Client: The target is a bacterial HicB-like antitoxin of toxin-antitoxin system domain-containing protein: MNYKAVIHPEPDGGFWGEIPALAGCYSQGETVEELMVNLREAATGYLEVLRAEGRTPDPEVQILELAV

The starting nanobody, numbered sequentially along its chain, is: QVQLVESGGGLVQAGGSLRLSCAASRSKFRFMYMGWYRQAPGKQRELVADIDFAGSTEYADSVKGRFTIARDNAKNTAYLQMNSLKPEDTAVYYCNARKHQFDPNPLWGQGTQVTVSS

Here is the predicted structure of the unmutated complex.
């Protein structure tokens, strides 16, 4: 299953990110590639906890472009 | 080399207060999770308080209402305000920092002693 990740650049360099369908699932990295590796690790643990608790992820978010 | 440096421990009488600080020296990374653990002699290290990047907190039942964790993301620093201290709070307090909740390789500080006399 694929999850959408939201990537946030930091002002002083590096990135942090989150997975909206997995509330509280964050990570960080010096590059986007490193962040994605760390987010996959975080999401794996998150999903294991959800399964153990008999819970499911939130619905997938949509990401749309909005002209302003 | 990223290091966590704890400070603020010491000896205090029961009912007193202490404020612990934990700074991530020489780190470019902002850690998504920072927390405090403690270990009394002969016991396992236990979670005391944890805080994520967004400010969401978790506390051990034994400290709820007495301890408050906070963080300053710009300084990559976590604080533990410990009020109404009891002799049972006597332990070495360790700071912990993680990239994410399930990070298999968290950073640990060397610990700071808190001793609460009756």
């Amino acid at each position: 299953m694929n999850y959408k990740a939201v990537i946030h650049p930091e002002p002083d360099g590096g990135f942090w990110g989150e997975i909206p369908a997995l509330a509280g699932c964050y990570s960080q990295g010096e590059t986007v590639e490193e962040l994605m590796v760390n987010l996959r690790e975080a999401a794996t643990g998150y999903l294991e906890v959800l399964r153990a608790e008999g819970r499911t992820p939130d619905p997938e978010v949509q990401i749309l472009e909005l002209a302003v | 080399q990223v290091q966590l440096v704890e400070s603020g421990g010491g000896l205090v009488q029961a009912g007193g207060s202490l404020r612990l600080s934990c700074a991530a020296s020489r780190s470019k990374f902002r850690f998504m999770y920072m927390g405090w653990y403690r270990q009394a002699p002969g016991k396992q290290r236990e979670l005391v308080a944890d805080i994520d990047f967004a400010g969401s907190t978790e506390y051990a039942d034994s400290v709820k209402g007495r301890f408050t964790i906070a963080r300053d993301n710009a300084k990559n620093t976590a604080y533990l305000q410990m009020n109404s201290l009891k002799p049972e709070d006597t332990a070495v307090y360790y700071c912990n920092a993680r990239k994410h909740q399930f990070d298999p390789n968290p950073l640990w500080g060397q610990g700071t002693q808190v001793t609460v006399s009756s």

Consultant: All structures and outcomes here are computed predictions, not measurements.

Client: What does Tyr33Arg/Phe53Asn/Lys99Arg/Phe102Leu do to the nanobody?

Consultant: It underperforms the starting template in silico. Three aromatic side chains go: Tyr33 hydrogen-bonds to the target's Gly24 backbone, Phe53 rests against its Trp16, and Phe102 covers its helix at Gly45, Tyr46 and Val49. The design has no reliable pose, and no single edit can be blamed.

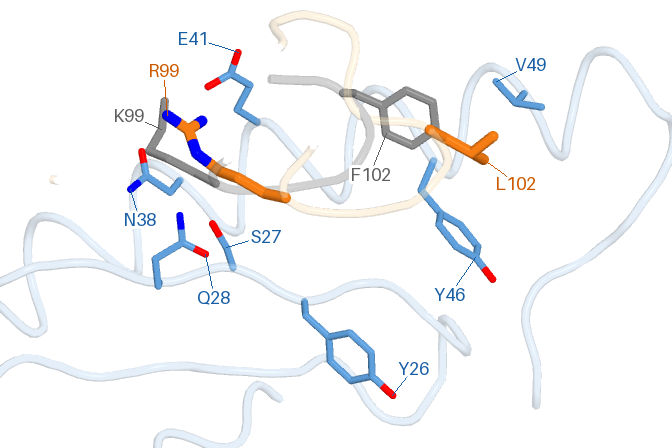
Lys99Arg and Phe102Leu near target Ser27, Asn38 and Tyr46, with old side chains gray, new ones orange and target residues blue. Each close-up shows one of several predicted models, with close polar atoms joined by dashes; the text follows the consensus of the predictions, so the two can differ.

Client: How does Phe29Trp/Phe53Trp/Phe102Val fare?

Consultant: It also underperforms, with its placement uncertain. The template's Phe29, in CDR1, lies against target Gln28 and Glu30. Larger rings at 29 and 53 may fit poorly, or valine may cover too little of the helix.

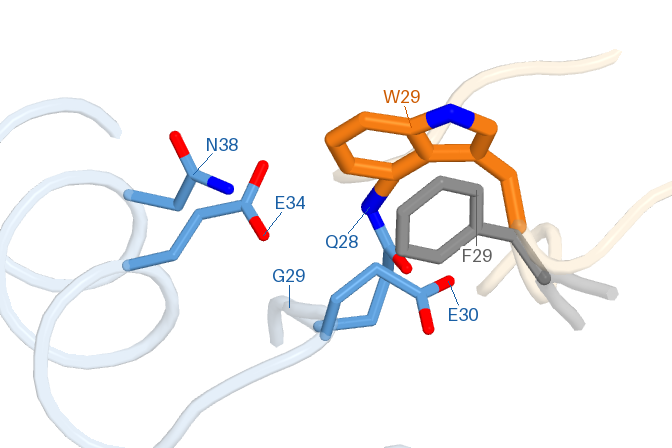
Phe29Trp near target Gln28 and Glu30.

Client: And His100Met alone?

Consultant: This edit underperforms in silico. His100, in CDR3, nestles among target Ser27, Asn38, Glu41 and Ala42, hydrogen-bonding to Glu41. Methionine's side chain cannot supply that bond, a plausible cause, though no dependable pose confirms it.

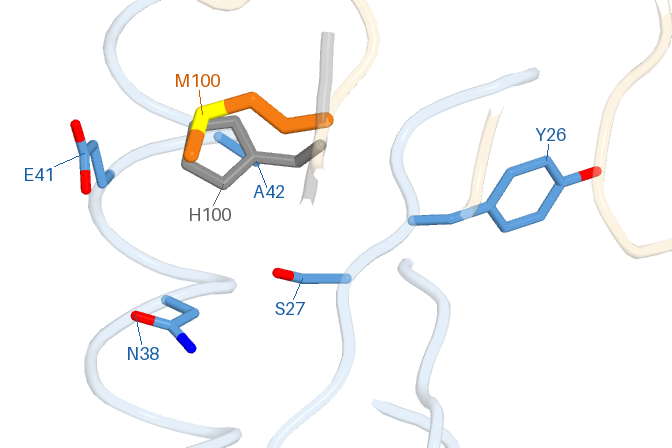
His100Met near target Ser27, Asn38 and Glu41.

Client: What about Pro104Arg?

Consultant: It performs on a par with the template, which stays. Proline's contact with target Glu41 goes and arginine finds no lasting partner, while binder Phe102 gains contact with target Ala42. The proline seems dispensable.

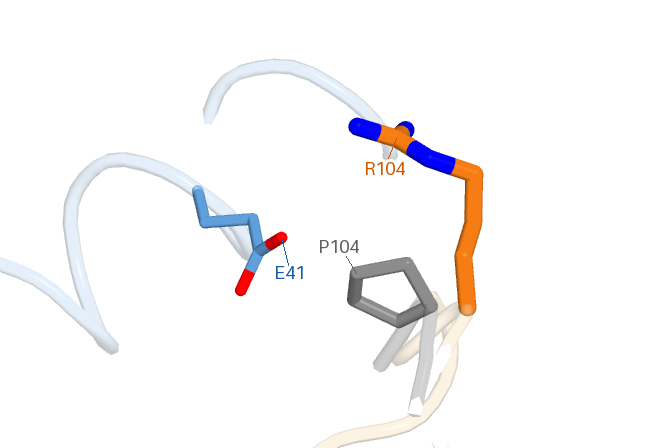
Pro104Arg near target Glu41.

Client: What happens with His100Gly?

Consultant: The design underperforms and cannot be placed with confidence. Glycine removes the side chain that bonds to target Glu41, and may also loosen CDR3.

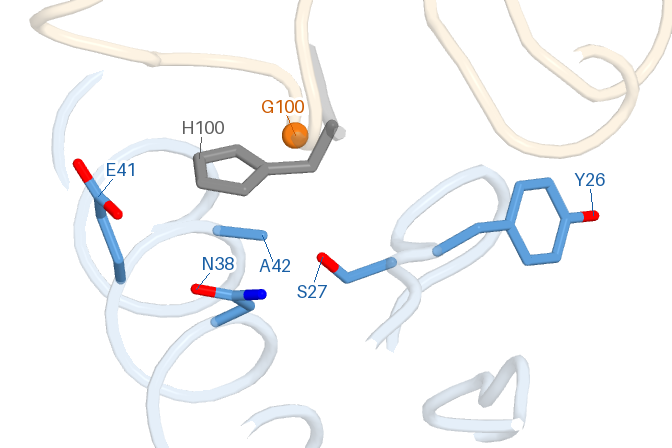
His100Gly near target Ser27, Glu41 and Ala42.

Client: How about Asp52Met/Lys99Ser/Pro104Tyr?

Consultant: It underperforms in silico, leaving no clear pose. Binder Lys99 bonds through its backbone to target Ser27 and lies along Gln28 and Asn38. Serine could keep the bond but probably less of the packing. The other edits, beside target Tyr26 and Glu41, may contribute too.

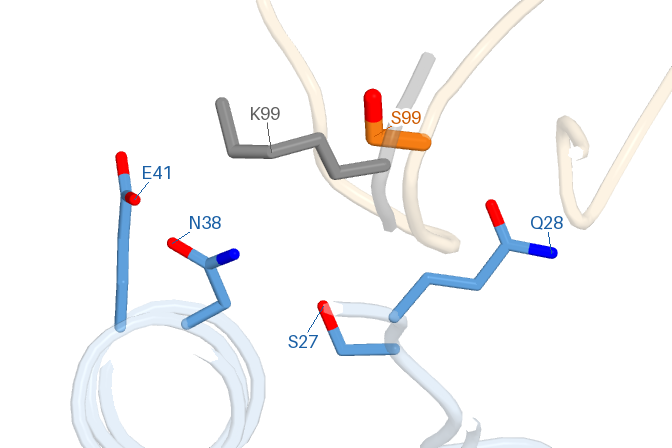
Lys99Ser near target Ser27, Gln28 and Asn38.

Client: And Lys28Arg/Phe29Tyr/Tyr33Asn/Lys99Tyr?

Consultant: The template outperforms it. Binder Lys28 only grazes target Glu30, but the other edits alter residues that meet target Gly24, Gln28 and Asn38. Without a trustworthy structure, the cause stays open.

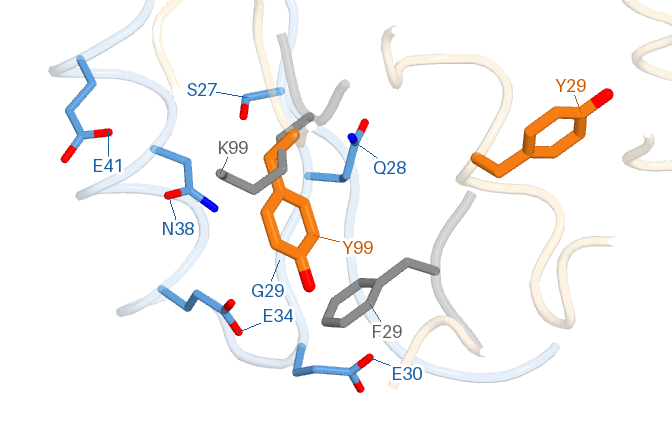
Lys99Tyr and Phe29Tyr near target Gln28, Glu30 and Asn38.

Client: What does Phe29Trp/Arg30Leu/Asp52Glu give?

Consultant: A design that underperforms, with unresolved contacts. Leucine cannot form the salt bridge between binder Arg30 and target Glu10, which may account for part of the decline.

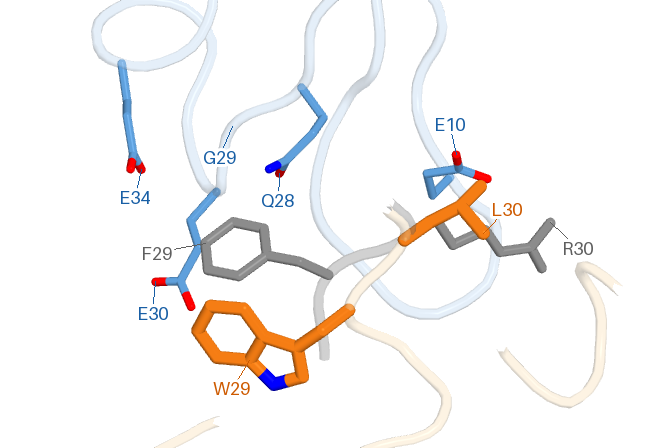
Phe29Trp and Arg30Leu, overlaid on the template's pose, near target Glu10, Gln28 and Glu30.

Client: How does Phe29Asn/Met32Trp/His100Met/Phe102Asn compare?

Consultant: It underperforms by a wide margin, and no convincing pose emerges. Binder Met32 fits against target strand residues Trp16, Tyr26 and Ser27, where tryptophan may be too bulky. The design also gives up the histidine's hydrogen bond and two aromatic contacts.

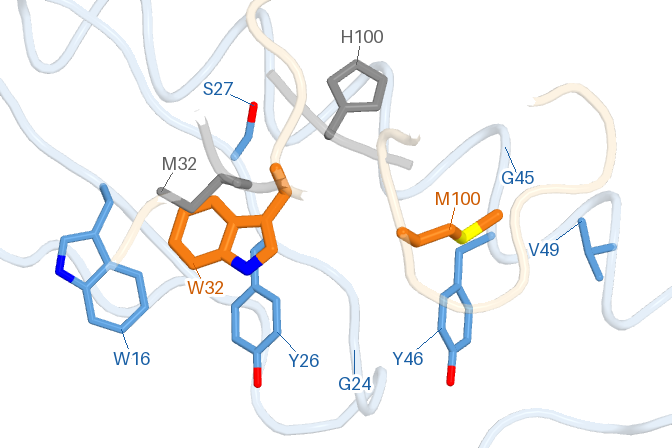
Met32Trp and His100Met near target Trp16, Tyr26 and Ser27.

Client: What about Phe29Arg/Tyr33Phe/Glu58Val/His100Asn?

Consultant: It outperforms the template in silico and replaces it. Arg29 forms a salt bridge with target Glu30, where phenylalanine offered only packing. Phe33 trades the bond to target Gly24 for contact with Tyr26. Asn100 keeps a hydrogen bond to target Glu41 and adds bonds to Ser27 and the Asn38 backbone; an amide both donates and accepts, which probably suits this polar site.

Position 58 makes no stable contact either way. Elsewhere, binder Lys99 gains a salt bridge to target Glu41, and binder Phe102 reaches target Ala42. This comparison cannot divide the credit.

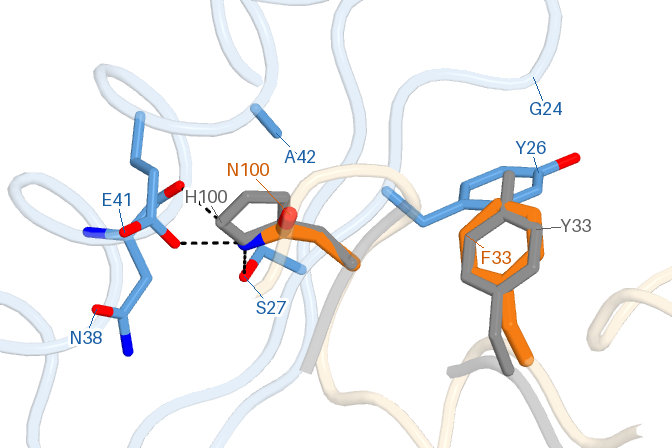
His100Asn and Tyr33Phe near target Tyr26, Ser27, Asn38 and Glu41.

Client: And Ala54Leu on that template?

Consultant: This design outperforms it and becomes the template. In CDR2, leucine only brushes target Tyr26, as alanine does, so its own contacts don't explain the gain. The effect may be indirect: binder Arg30 gains a backbone hydrogen bond to target Gln28, and binder Met32 now leans on that same residue.

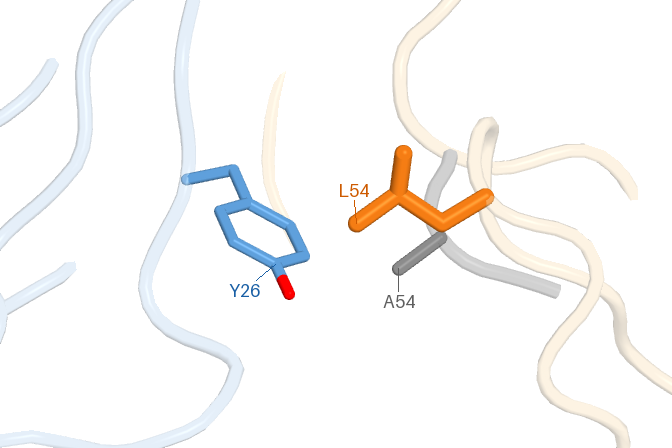
Ala54Leu near target Tyr26.

Client: What does Leu54Phe/Val58Asp/Gln101Leu/Pro104Arg do?

Consultant: It underperforms in silico. Phe54 reaches target Trp16 and Tyr26, but binder Phe53 loses Trp16, suggesting that the neighboring rings compete. Binder Arg29 also loses a bond to the target's Gly13 backbone, and binder Met32 its packing against Gln28. Positions 58 and 101 stay disengaged, and Arg104 only skims target Glu41.

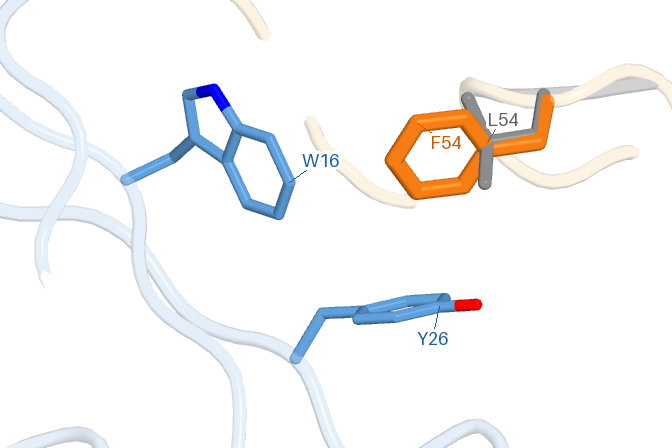
Leu54Phe near target Trp16 and Tyr26.

Client: How about Asp52Asn/Gln101Leu/Pro104Arg?

Consultant: It outperforms the template, and all three edits carry forward. Arg104 makes a backbone hydrogen bond to target Glu41, replacing proline's packing. Asn52 touches target Tyr26 less than aspartate does, Leu101 has no settled partner, and binder Lys99 loses its salt bridge to target Glu41. A more positive binder may suit this acidic site, but the mixed contacts single out no edit.

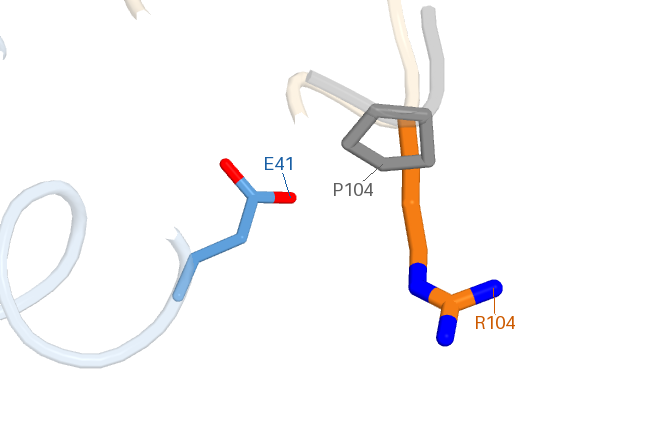
Pro104Arg near target Glu41.

Client: And Phe33Met/Asn100His/Phe102Trp/Asp103Tyr?

Consultant: That design underperforms heavily. Met33 loses the ring's contact with target Tyr26, and His100 lacks the hydrogen bond to target Ser27. Trp102 covers the same helix residues as phenylalanine. Tyr103 removes a negative charge beside target Glu41, and binder Lys99 swaps contact with target Asn38 for a salt bridge to Glu34, but any benefit is apparently outweighed.

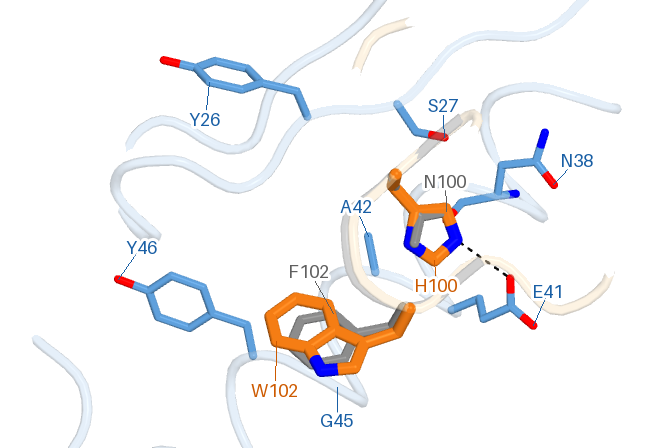
Asn100His and Phe102Trp near target Ser27, Glu41 and Tyr46.

Client: What happens with Phe33Tyr/Leu54Phe/Ser56Gly?

Consultant: The template far outperforms it in silico. Tyr33 bonds to the target's Gly24 backbone while keeping Tyr26, but Phe54 again takes target Trp16 from binder Phe53, and binder Arg29 leaves target Gly13. These shifts may cost more than the new bond provides. Position 56 has no consistent contact before or after.

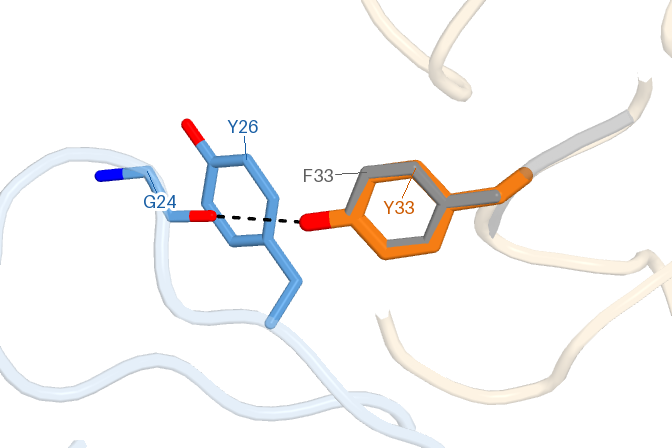
Phe33Tyr near target Gly24 and Tyr26.

Client: How does Phe33Tyr/Asn52Asp/Ser56Gly/Asn105Asp fare?

Consultant: It too underperforms greatly. Tyr33 bonds to the target backbone at Gly24 and Tyr26, and Asp52 settles against Tyr26. However, binder Arg29 loses target Gly13, and binder Met32 loses its backbone bond to target Gln28. Positions 56 and 105 remain unengaged. Added negative charge may hurt, as may Phe33Tyr or Ser56Gly, both shared with the previous design.

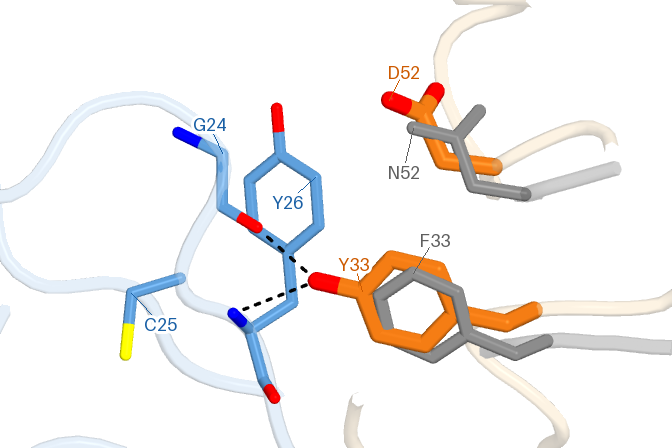
Phe33Tyr and Asn52Asp near target Gly24, Cys25 and Tyr26.

Client: What about Arg29Phe/Lys99His/Phe102Lys/Asp103Lys?

Consultant: It underperforms sharply, with no credible placement. Phe29 cannot keep the salt bridge to target Glu30, and Lys102 puts a charge where a ring covers the target's largely nonpolar helix patch. Both are plausible costs, though neither is isolated.

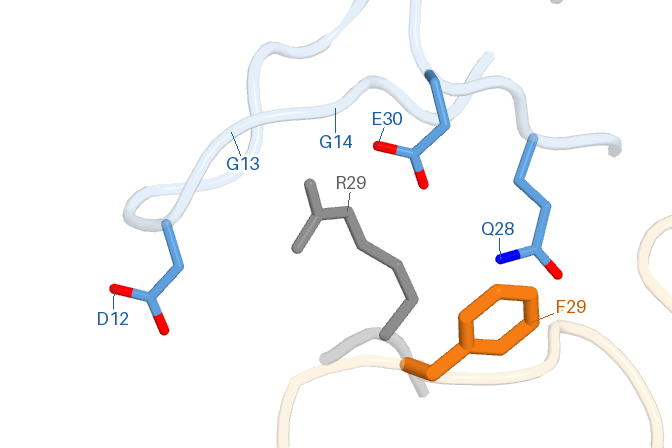
Arg29Phe, overlaid on the template's pose, near target Gly13 and Glu30.

Client: And Asn100His alone?

Consultant: It underperforms in silico. Histidine still bonds to target Glu41, but not to Ser27 or the Asn38 backbone. Binder Arg104 also loses its bond to target Glu41, although binder Leu54 gains contact with target Tyr26. This isolates asparagine's advantage, which probably comes from its fuller hydrogen bonding.

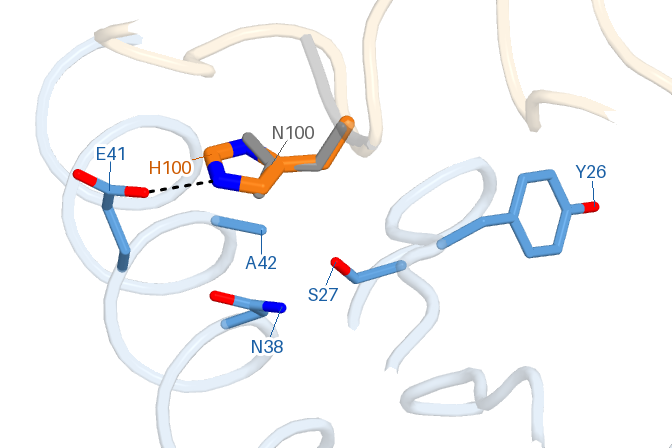
Asn100His near target Ser27, Asn38 and Glu41.

Client: Which design is best overall?

Consultant: The one carrying Phe29Arg/Tyr33Phe/Asp52Asn/Ala54Leu/Glu58Val/His100Asn/Gln101Leu/Pro104Arg. It far outperforms the starting nanobody in silico, and its interface is predicted with confidence. Its sequence is: QVQLVESGGGLVQAGGSLRLSCAASRSKRRFMFMGWYRQAPGKQRELVADINFLGSTVYADSVKGRFTIARDNAKNTAYLQMNSLKPEDTAVYYCNARKNLFDRNPLWGQGTQVTVSS

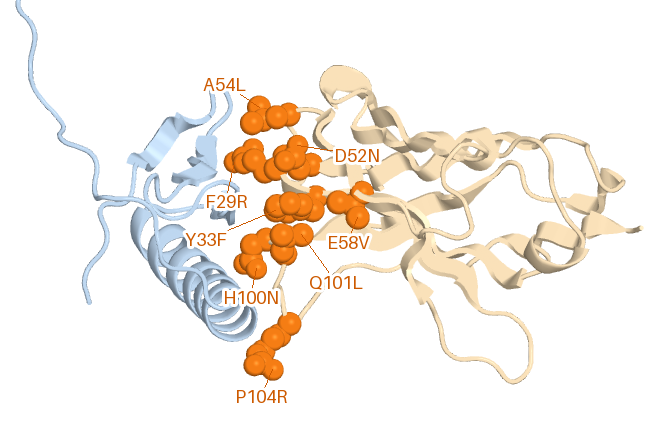
The whole final complex, with the target pale blue, the binder pale orange and side chains that differ from the start as orange spheres.

Client: So what does this target want from a binder?

Consultant: In CDR3, the predictions favor asparagine at 100, linking target Ser27 on the strand to Asn38 and Glu41 on the helix. Histidine underperforms it, and methionine and glycine underperform histidine. They also favor keeping the long Lys99 along target Gln28 and Asn38, and the aromatic Phe102 over target Ala42, Gly45, Tyr46 and Val49. Every design replacing either underperforms, though always alongside other edits.

In CDR1, they favor arginines at 29 and 30, facing target Glu30 and Glu10 respectively. Around target Trp16 and Tyr26, they favor hydrophobic side chains: the binder's Met32, Phe33 and Phe53, with Leu54 at the edge. Of the retained edits, only Asn100 and Leu54 have support from single-edit comparisons showing an advantage.

The predictions argue, more tentatively, against a competing ring at 54, a polar or charged residue at 102, and replacing Phe33. They also caution against judging an edit by its new contact alone, since several designs gain one, lose established contacts elsewhere and underperform.